# Tuning a nanobody against an SCP2 domain-containing protein

The target was an SCP2 domain-containing protein from an Actinomycetes bacterium.

Target sequence: MKLLSDEWLAFVSEQAAALPRSEGASLVMQHVVSGSPSGKVQCWVELRDGELVDLAVGKRADATCTITWTYEDALAALRGADLDVAFMRGRLKLDGDYRSFMYDLRPVFASPEGQALLAAVRSVTED

Starting nanobody, numbered sequentially rather than by an antibody scheme: EVQLVESGGGLVQAGGSLRLSCVASGIIFGSGSTAWYRQPPGNERDWVATIFRSSGYDADSVKGRFTVSRDNAKNTLYLQMNSLEPEDTATYYCWDGRNKIWGQGTLVTVSS

Here is the predicted structure of the unmutated complex.
């Protein structure tokens, strides 16, 4: 399935139910992704203590941070590209409460459950 | 009242085959996401394969050797494991994403 397609988002939403609780990992992230096969894609993700509350296409007015990147860079991150390096090289733009994104989500993705989620999502995502 | 029960684990020689089953009760799998995970001894739980809607997806480490399937009439998830290797030794868990429940696991041991 294609990255950020409706099918892909539904898969991610269901697979994320395997994530454990992670205290403090609470935010609403707005993603702005350019250069997809369908052009610009906007989606948002709400997490509460590491658990997925909701995920949808569109804009979320109360988003606490905005992450802007290209489709290619999002694919690279999914395949293991270092987000800190991407940010330092200007390939990832962070606006708003980006420290929640950088600090609070790090334990989630570093966890065994987070790595298993990334492996599942990576396996189903077309290059 | 809701539970997932795995079966079919055991001891098998390298190169052998096993079929795991996971029967759900108290829920219906339907079109929901259902999956197999495994935990090797002393290691973390890894994703193995998922049925999502009508399609199966598998981890690269098992691609071509393992096949996930679901029989909705029997409310059962299957994992066909072929060409088993010692590194496939693990406790295998059934998972249902919609209801956020795990089975208790079935042990698979692959000997050389």
């Amino acid at each position: 399935m294609k990255l950020l397609s409706d099918e892909w988002l539904a898969f991610v939403s269901e697979q994320a139910a395997a994530l454990p609780r992670s205290e403090g990992a609470s935010l609403v992230m707005q993603h702005v992704v350019s250069g997809s096969p369908s052009g610009k894609v906007q989606c948002w993700v709400e997490l509460r203590d590491g658990e997925l509350v909701d995920l949808a296409v569109g804009k979320r007015a109360d988003a606490t941070c905005t992450i802007t990147w290209t489709y290619e860079d999002a694919l690279a991150a999914l395949r293991g590209a270092d987000l800190d390096v991407a940010f330092m090289r200007g390939r990832l733009k962070l606006d708003g409460d980006y420290r929640s994104f950088m600090y609070d989500l790090r334990p989630v993705f570093a966890s065994p459950e987070g790595q298993a989620l990334l492996a599942a999502v990576r396996s189903v995502t077309e290059d | 009242e809701v539970q997932l029960v795995e079966s079919g684990g055991g001891l098998v020689q390298a190169g052998g085959s096993l079929r795991l089953s996971c029967v759900a009760s108290g829920i219906i799998f339907g079109s929901g996401s259902t999956a197999w995970y495994r935990q090797p001894p002393g290691n973390e739980r890894d994703w193995v394969a998922t049925i999502f809607r009508s399609s199966g997806y598998d981890a690269d480490s098992v691609k071509g050797r393992f096949t996930v399937s679901r029989d909705n009439a029997k409310n059962t998830l299957y994992l066909q494991m072929n060409s088993l290797e010692p590194e496939d030794t693990a406790t295998y868990y059934c998972w249902d994403g919609r209801n956020k429940i795990w089975g208790q696991g079935t042990l698979v041991t692959v000997s050389s």

All structures and binding outcomes here came from a structure prediction model, and none was measured in the lab.

## The CDR loops around target E14

The first variant, G32L in the binder's CDR1, was predicted to bind far more weakly than the starting design. Glycine had only grazed target E14, and with leucine the model could not place the nanobody reliably, leaving no contacts to explain the drop. The starting design remained the template, meaning the best design so far, on which each new variant was built.

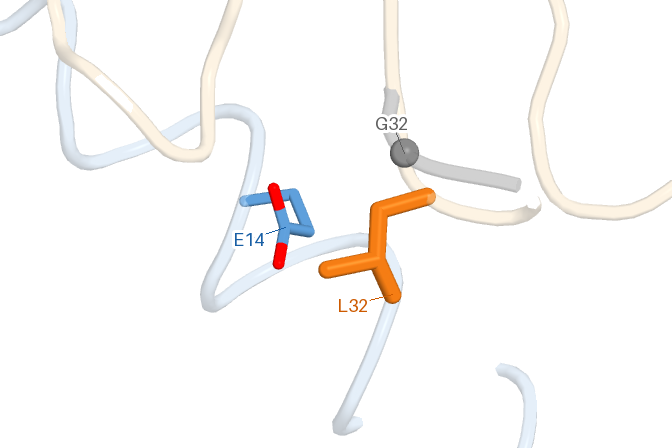
G32L near target E14, with the old side chain in gray, the new one in orange and target residues in blue. Each close-up shows one of several predicted models, with close polar atoms joined by dashes; the discussion ignores those that don't recur across predictions.

Pairing F52Y with Y57L in CDR2 ranked far worse. Binder F52 had rested against target M1, A10, F11 and E14, and binder Y57 against target M1 and V124. The variant had no dependable binding geometry. Aromatic rings plausibly suited this largely nonpolar patch, but either the added hydroxyl at 52 or the lost ring at 57 could have been responsible.

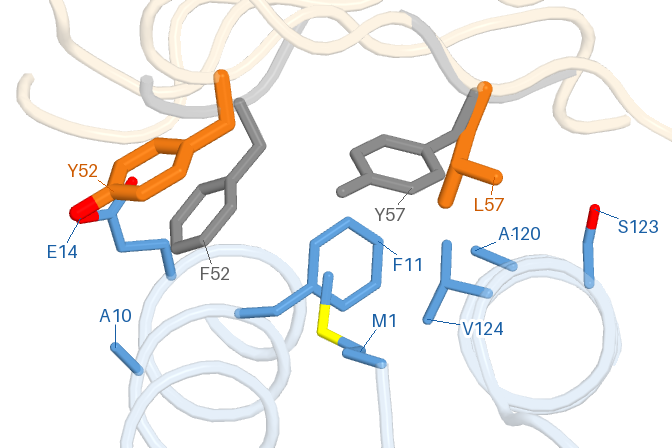
F52Y and Y57L laid onto the template's pose, near target M1, A10, F11, E14 and V124.

G97A in CDR3 ranked about the same as the template and was not kept. Glycine had brushed target E14 and A17, whereas alanine, with its extra methyl group, sat more firmly against E14. Meanwhile, binder W95 lost its contact with target Q15, so the gain and loss may have cancelled.

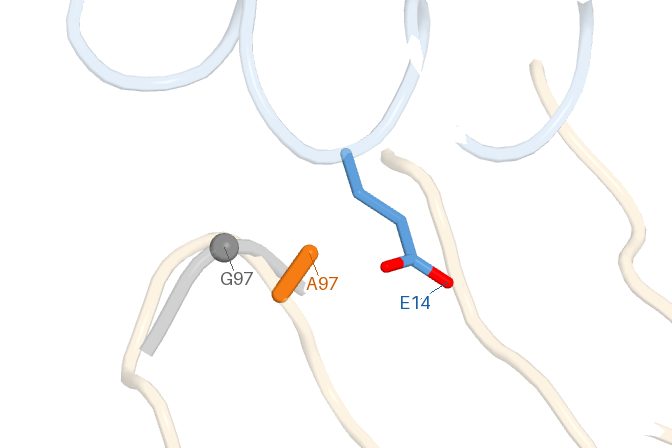
G97A beside target E14.

## Binder position 52 and its partners in CDR1 and CDR2

With F52R and D58H, the nanobody was far less likely to bind, by the model, and found no convincing position on the target. Arginine put a charge where the F52 ring had covered target M1, A10 and F11, probably a poor match. Binder D58 had hydrogen-bonded to target S123 through its backbone, which histidine could in principle also do, but the swaps were not separated.

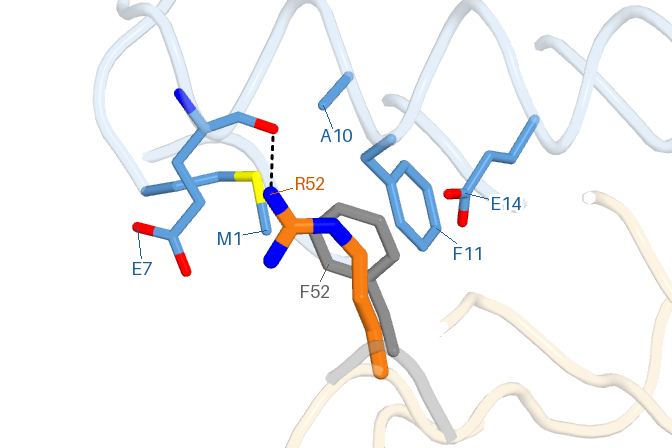
F52R among target M1, E7, A10, F11 and E14.

S33R plus F52E was expected to hurt badly. Binder S33 had formed a backbone hydrogen bond to target E14 and also bonded to target Q15, while the variant gave no trustworthy complex. Arginine may have been too long for that polar site, and glutamate at 52 would have brought negative charge close to target E14.

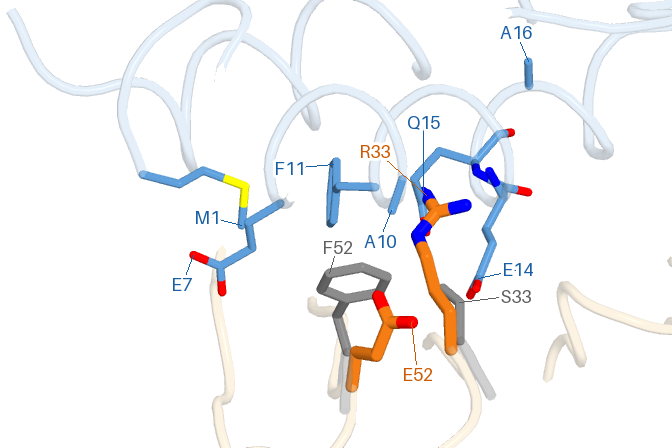
S33R and F52E laid onto the template's pose, near target M1, A10, F11, E14 and Q15.

The combination of S33G and F52R also ranked far worse, again without a reliable bound structure. Glycine removed the serine hydroxyl near target Q15, and arginine replaced the ring next to target F11. Either loss could have been enough, and the template stayed unchanged.

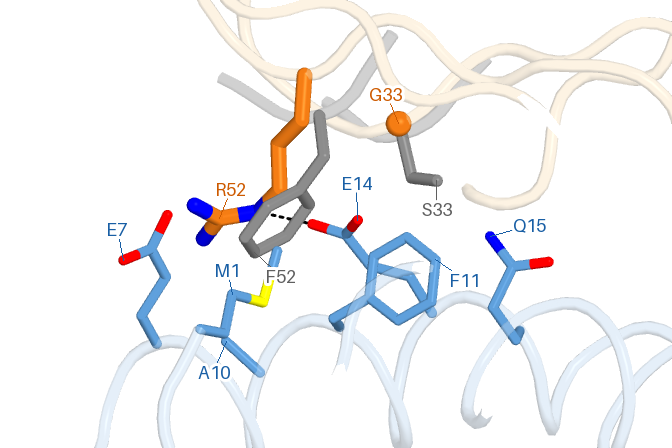
S33G and F52R with target M1, E7, A10, F11, E14 and Q15.

## The interface edges near target S123 and A17

S54G with D58S, both in CDR2, was predicted to bind more tightly and became the template. The contacts did not explain why. Binder position 54 had no consistent target contact before or after, and S58 only skimmed target S123, where D58 had made a backbone hydrogen bond. Glycine may have eased the loop's turn, or shedding a negative charge may have suited this acidic target.

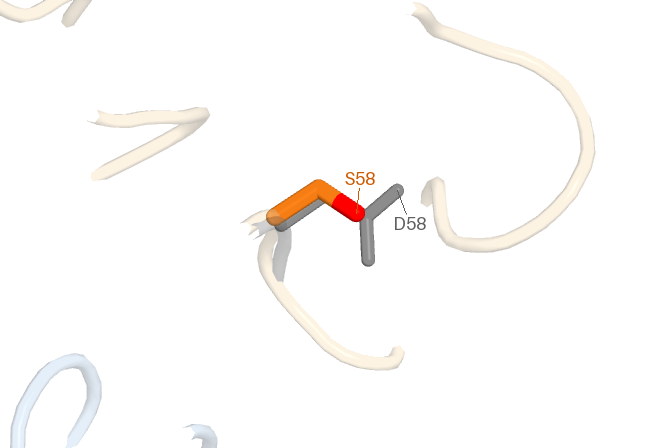
D58S in CDR2, with no target residue close enough to be drawn.

On this new template, G97A ranked better and was carried forward. Glycine had lightly touched target A17, and alanine extended that light contact to target E14. Elsewhere, binder K63 gained a hydrogen bond to target S123, suggesting a small shift in how the nanobody sat. The same swap had been neutral earlier, so its value depended on the surrounding sequence.

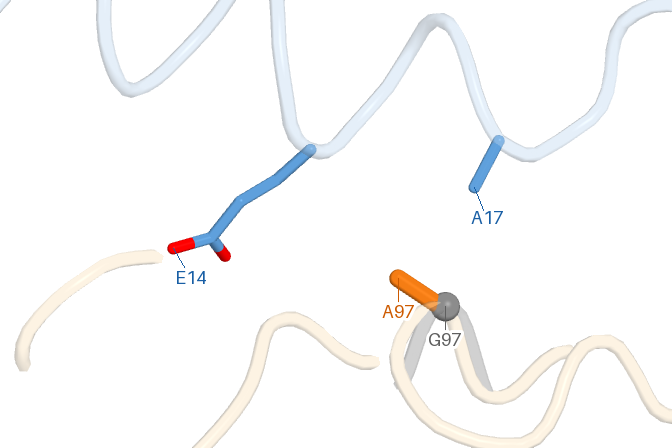
G97A near target E14 and A17.

## Target Q15 and the patch around M1 and F11

S33T together with F52Y was predicted to bind far more weakly. Binder T33 still touched and hydrogen-bonded to target E14, but lacked serine's backbone bond to E14 and its bond to target Q15. Binder Y52 kept the ring's contacts and added hydrogen bonds to the backbone of target E7 and F11, while binder Y37 picked up Q15.

New hydrogen bonds were thus no guarantee of a better design. The serine's arrangement may have mattered more, or burying the tyrosine hydroxyl may have cost more than its bonds returned.

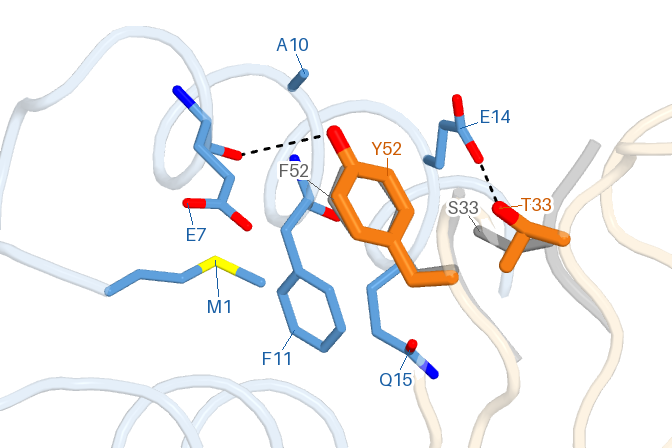
S33T and F52Y facing target M1, E7, A10, F11, E14 and Q15.

The single swap Y57K made binding far less likely, by the model. Tyrosine had lain against target M1 and V124, and with lysine no credible complex emerged. A flexible, charged chain was probably a poor substitute for a broad ring against these hydrophobic residues.

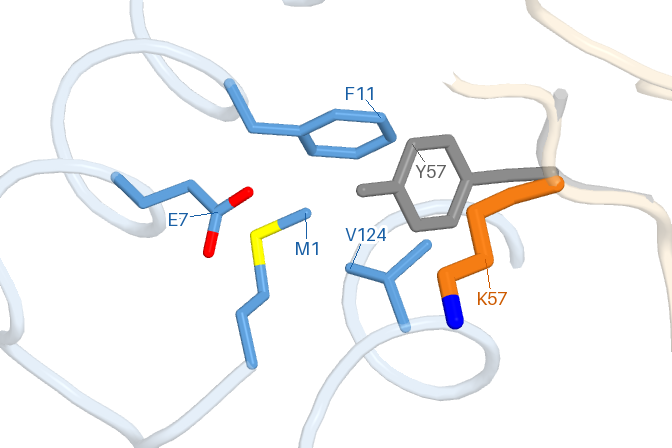
Y57K laid onto the template's pose, near target M1, E7, F11 and V124.

A variant carrying S33R and T50V ranked far worse, and its placement was uncertain. Binder S33 had hydrogen-bonded to target E14 and Q15, while binder T50 had made glancing contact with target F11 and Q15. Both swaps removed a hydroxyl near Q15. Arginine might look like a natural partner for E14, but it may have lacked room there.

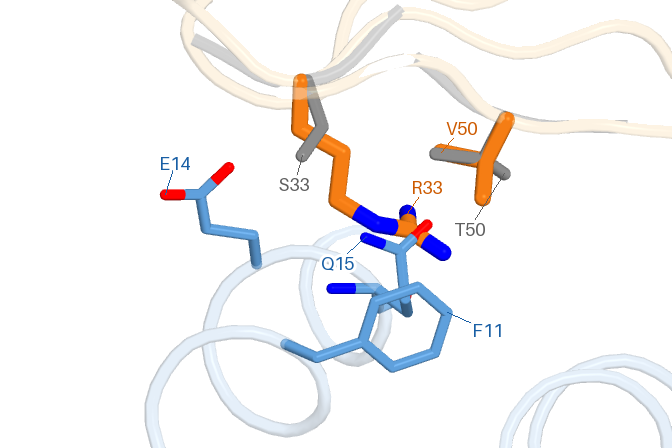
S33R and T50V laid onto the template's pose, beside target F11, E14 and Q15.

Combining S33K with F52L was expected to hurt severely, and the model did not settle on a bound arrangement. Lysine probably could not reproduce serine's close bonds to target E14 and Q15. Leucine kept position 52 hydrophobic but offered no flat face to target M1, A10 and F11. Neither swap could be blamed alone.

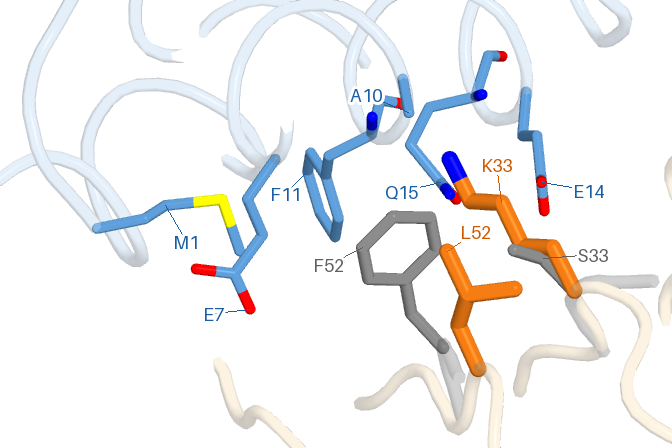
S33K and F52L near target M1, E7, A10, F11, E14 and Q15.

Y57S on its own was predicted to bind far more weakly, with no well-defined complex. Serine retained a hydroxyl but was probably too short to reach target M1 and V124 as tyrosine had. Taken with Y57K, this pointed to the ring as the useful part of binder Y57.

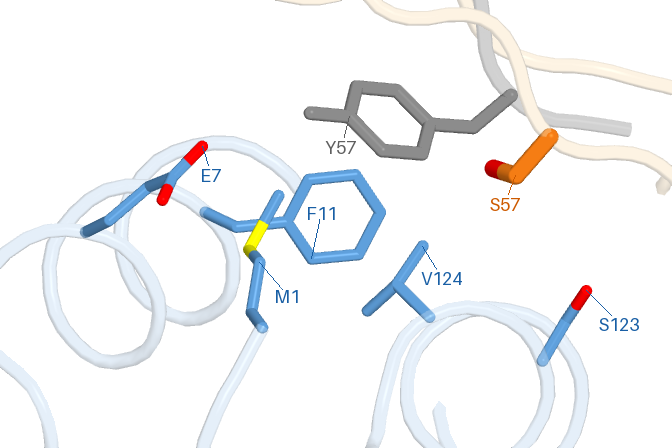
Y57S with target M1, E7, F11, S123 and V124.

## The loops along the target helix from A10 to A18

F29L with A97G, which restored the original glycine, ranked worse, so the template kept its alanine. Binder position 29 made no lasting target contact with either side chain. G97 still brushed target A17 but no longer E14, and binder K63 lost its hydrogen bond to target S123. That mirrored the earlier gain from alanine, although F29L may also have contributed.

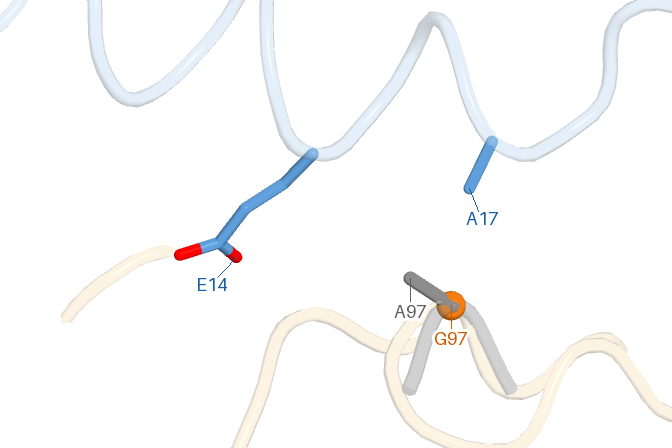
A97G beside target E14 and A17.

T50N and F52W together left the nanobody far less likely to bind, by the model, which could not dock it convincingly. Tryptophan may have been too bulky for the space phenylalanine filled against target M1, A10, F11 and E14. Alternatively, asparagine may have fitted poorly where threonine had lightly met target F11 and Q15.

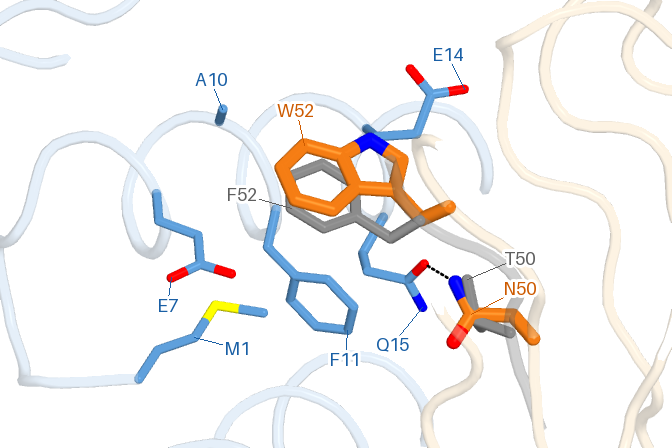
T50N and F52W among target M1, E7, A10, F11, E14 and Q15.

I28T with G32L in CDR1 was predicted to bind more tightly and became the template. Binder position 28 had no stable target contact before or after. Binder L32 leaned on target E14, which glycine had only grazed, while binder S33 gave up its packing against E14 but kept its hydrogen bonds.

Leucine may have covered the nonpolar stem of that glutamate. Yet G32L alone had ranked far worse on the starting design, so I28T, the swaps kept in between, or both apparently changed how it was tolerated. The contacts did not show which.

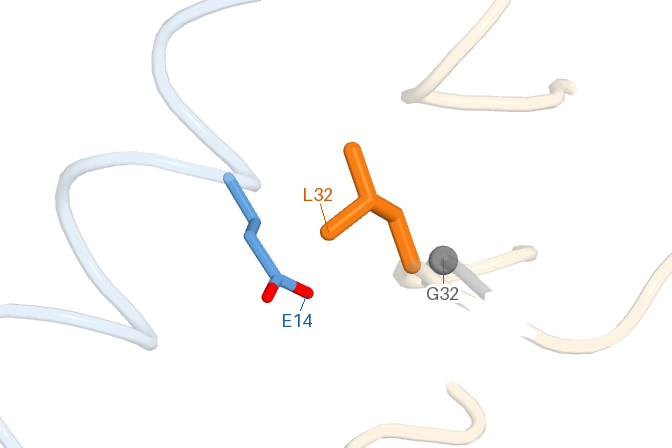
G32L next to target E14.

## The whole interface

The best design carried I28T, G32L, S54G, D58S and G97A. It ranked far better than the start, and its interface was predicted with confidence.

Final sequence: EVQLVESGGGLVQAGGSLRLSCVASGITFGSLSTAWYRQPPGNERDWVATIFRGSGYSADSVKGRFTVSRDNAKNTLYLQMNSLEPEDTATYYCWDARNKIWGQGTLVTVSS

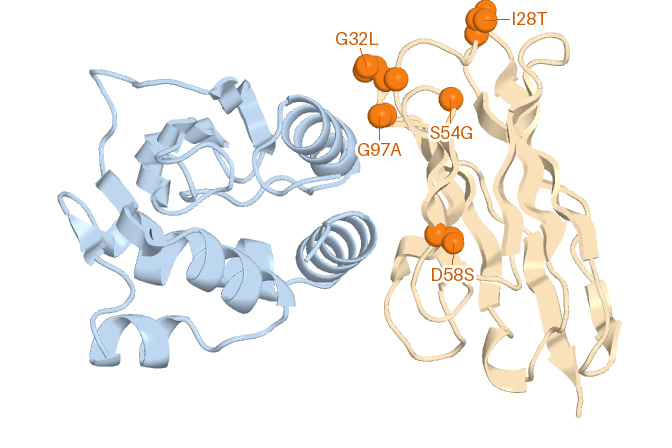
The final complex, with the target in pale blue, the binder in pale orange and side chains that differ from the start as orange spheres.

The predictions favored an aromatic core, with binder F52 against target M1, E7, A10, F11 and E14, and binder Y57 against target M1 and V124. Beside it they favored small hydroxyl side chains, with binder S33 bonding to target E14 and Q15, and binder T50 to Q15. Of these positions, only 57 was changed alone, so the case for the others rested on paired swaps.

Binder W47 covered target A116, A119, A120 and S123, and binder W95 covered target Q15, A17 and A18. Binder E44 and K100 met target P112 and A17, respectively. These binder positions were never varied, so their preferences remained untested.

The predicted gains came around the edges: alanine at binder position 97, glycine at 54 with serine at 58, and threonine at 28 with leucine at 32. The results at 32 and 97 depended on the rest of the sequence. Overall, the predictions favored adjusting this rim while avoiding charge or ring loss at 52 and 57 and long basic side chains at 33. Even variants with tyrosine or tryptophan at 52 were disfavored in the pairings tried.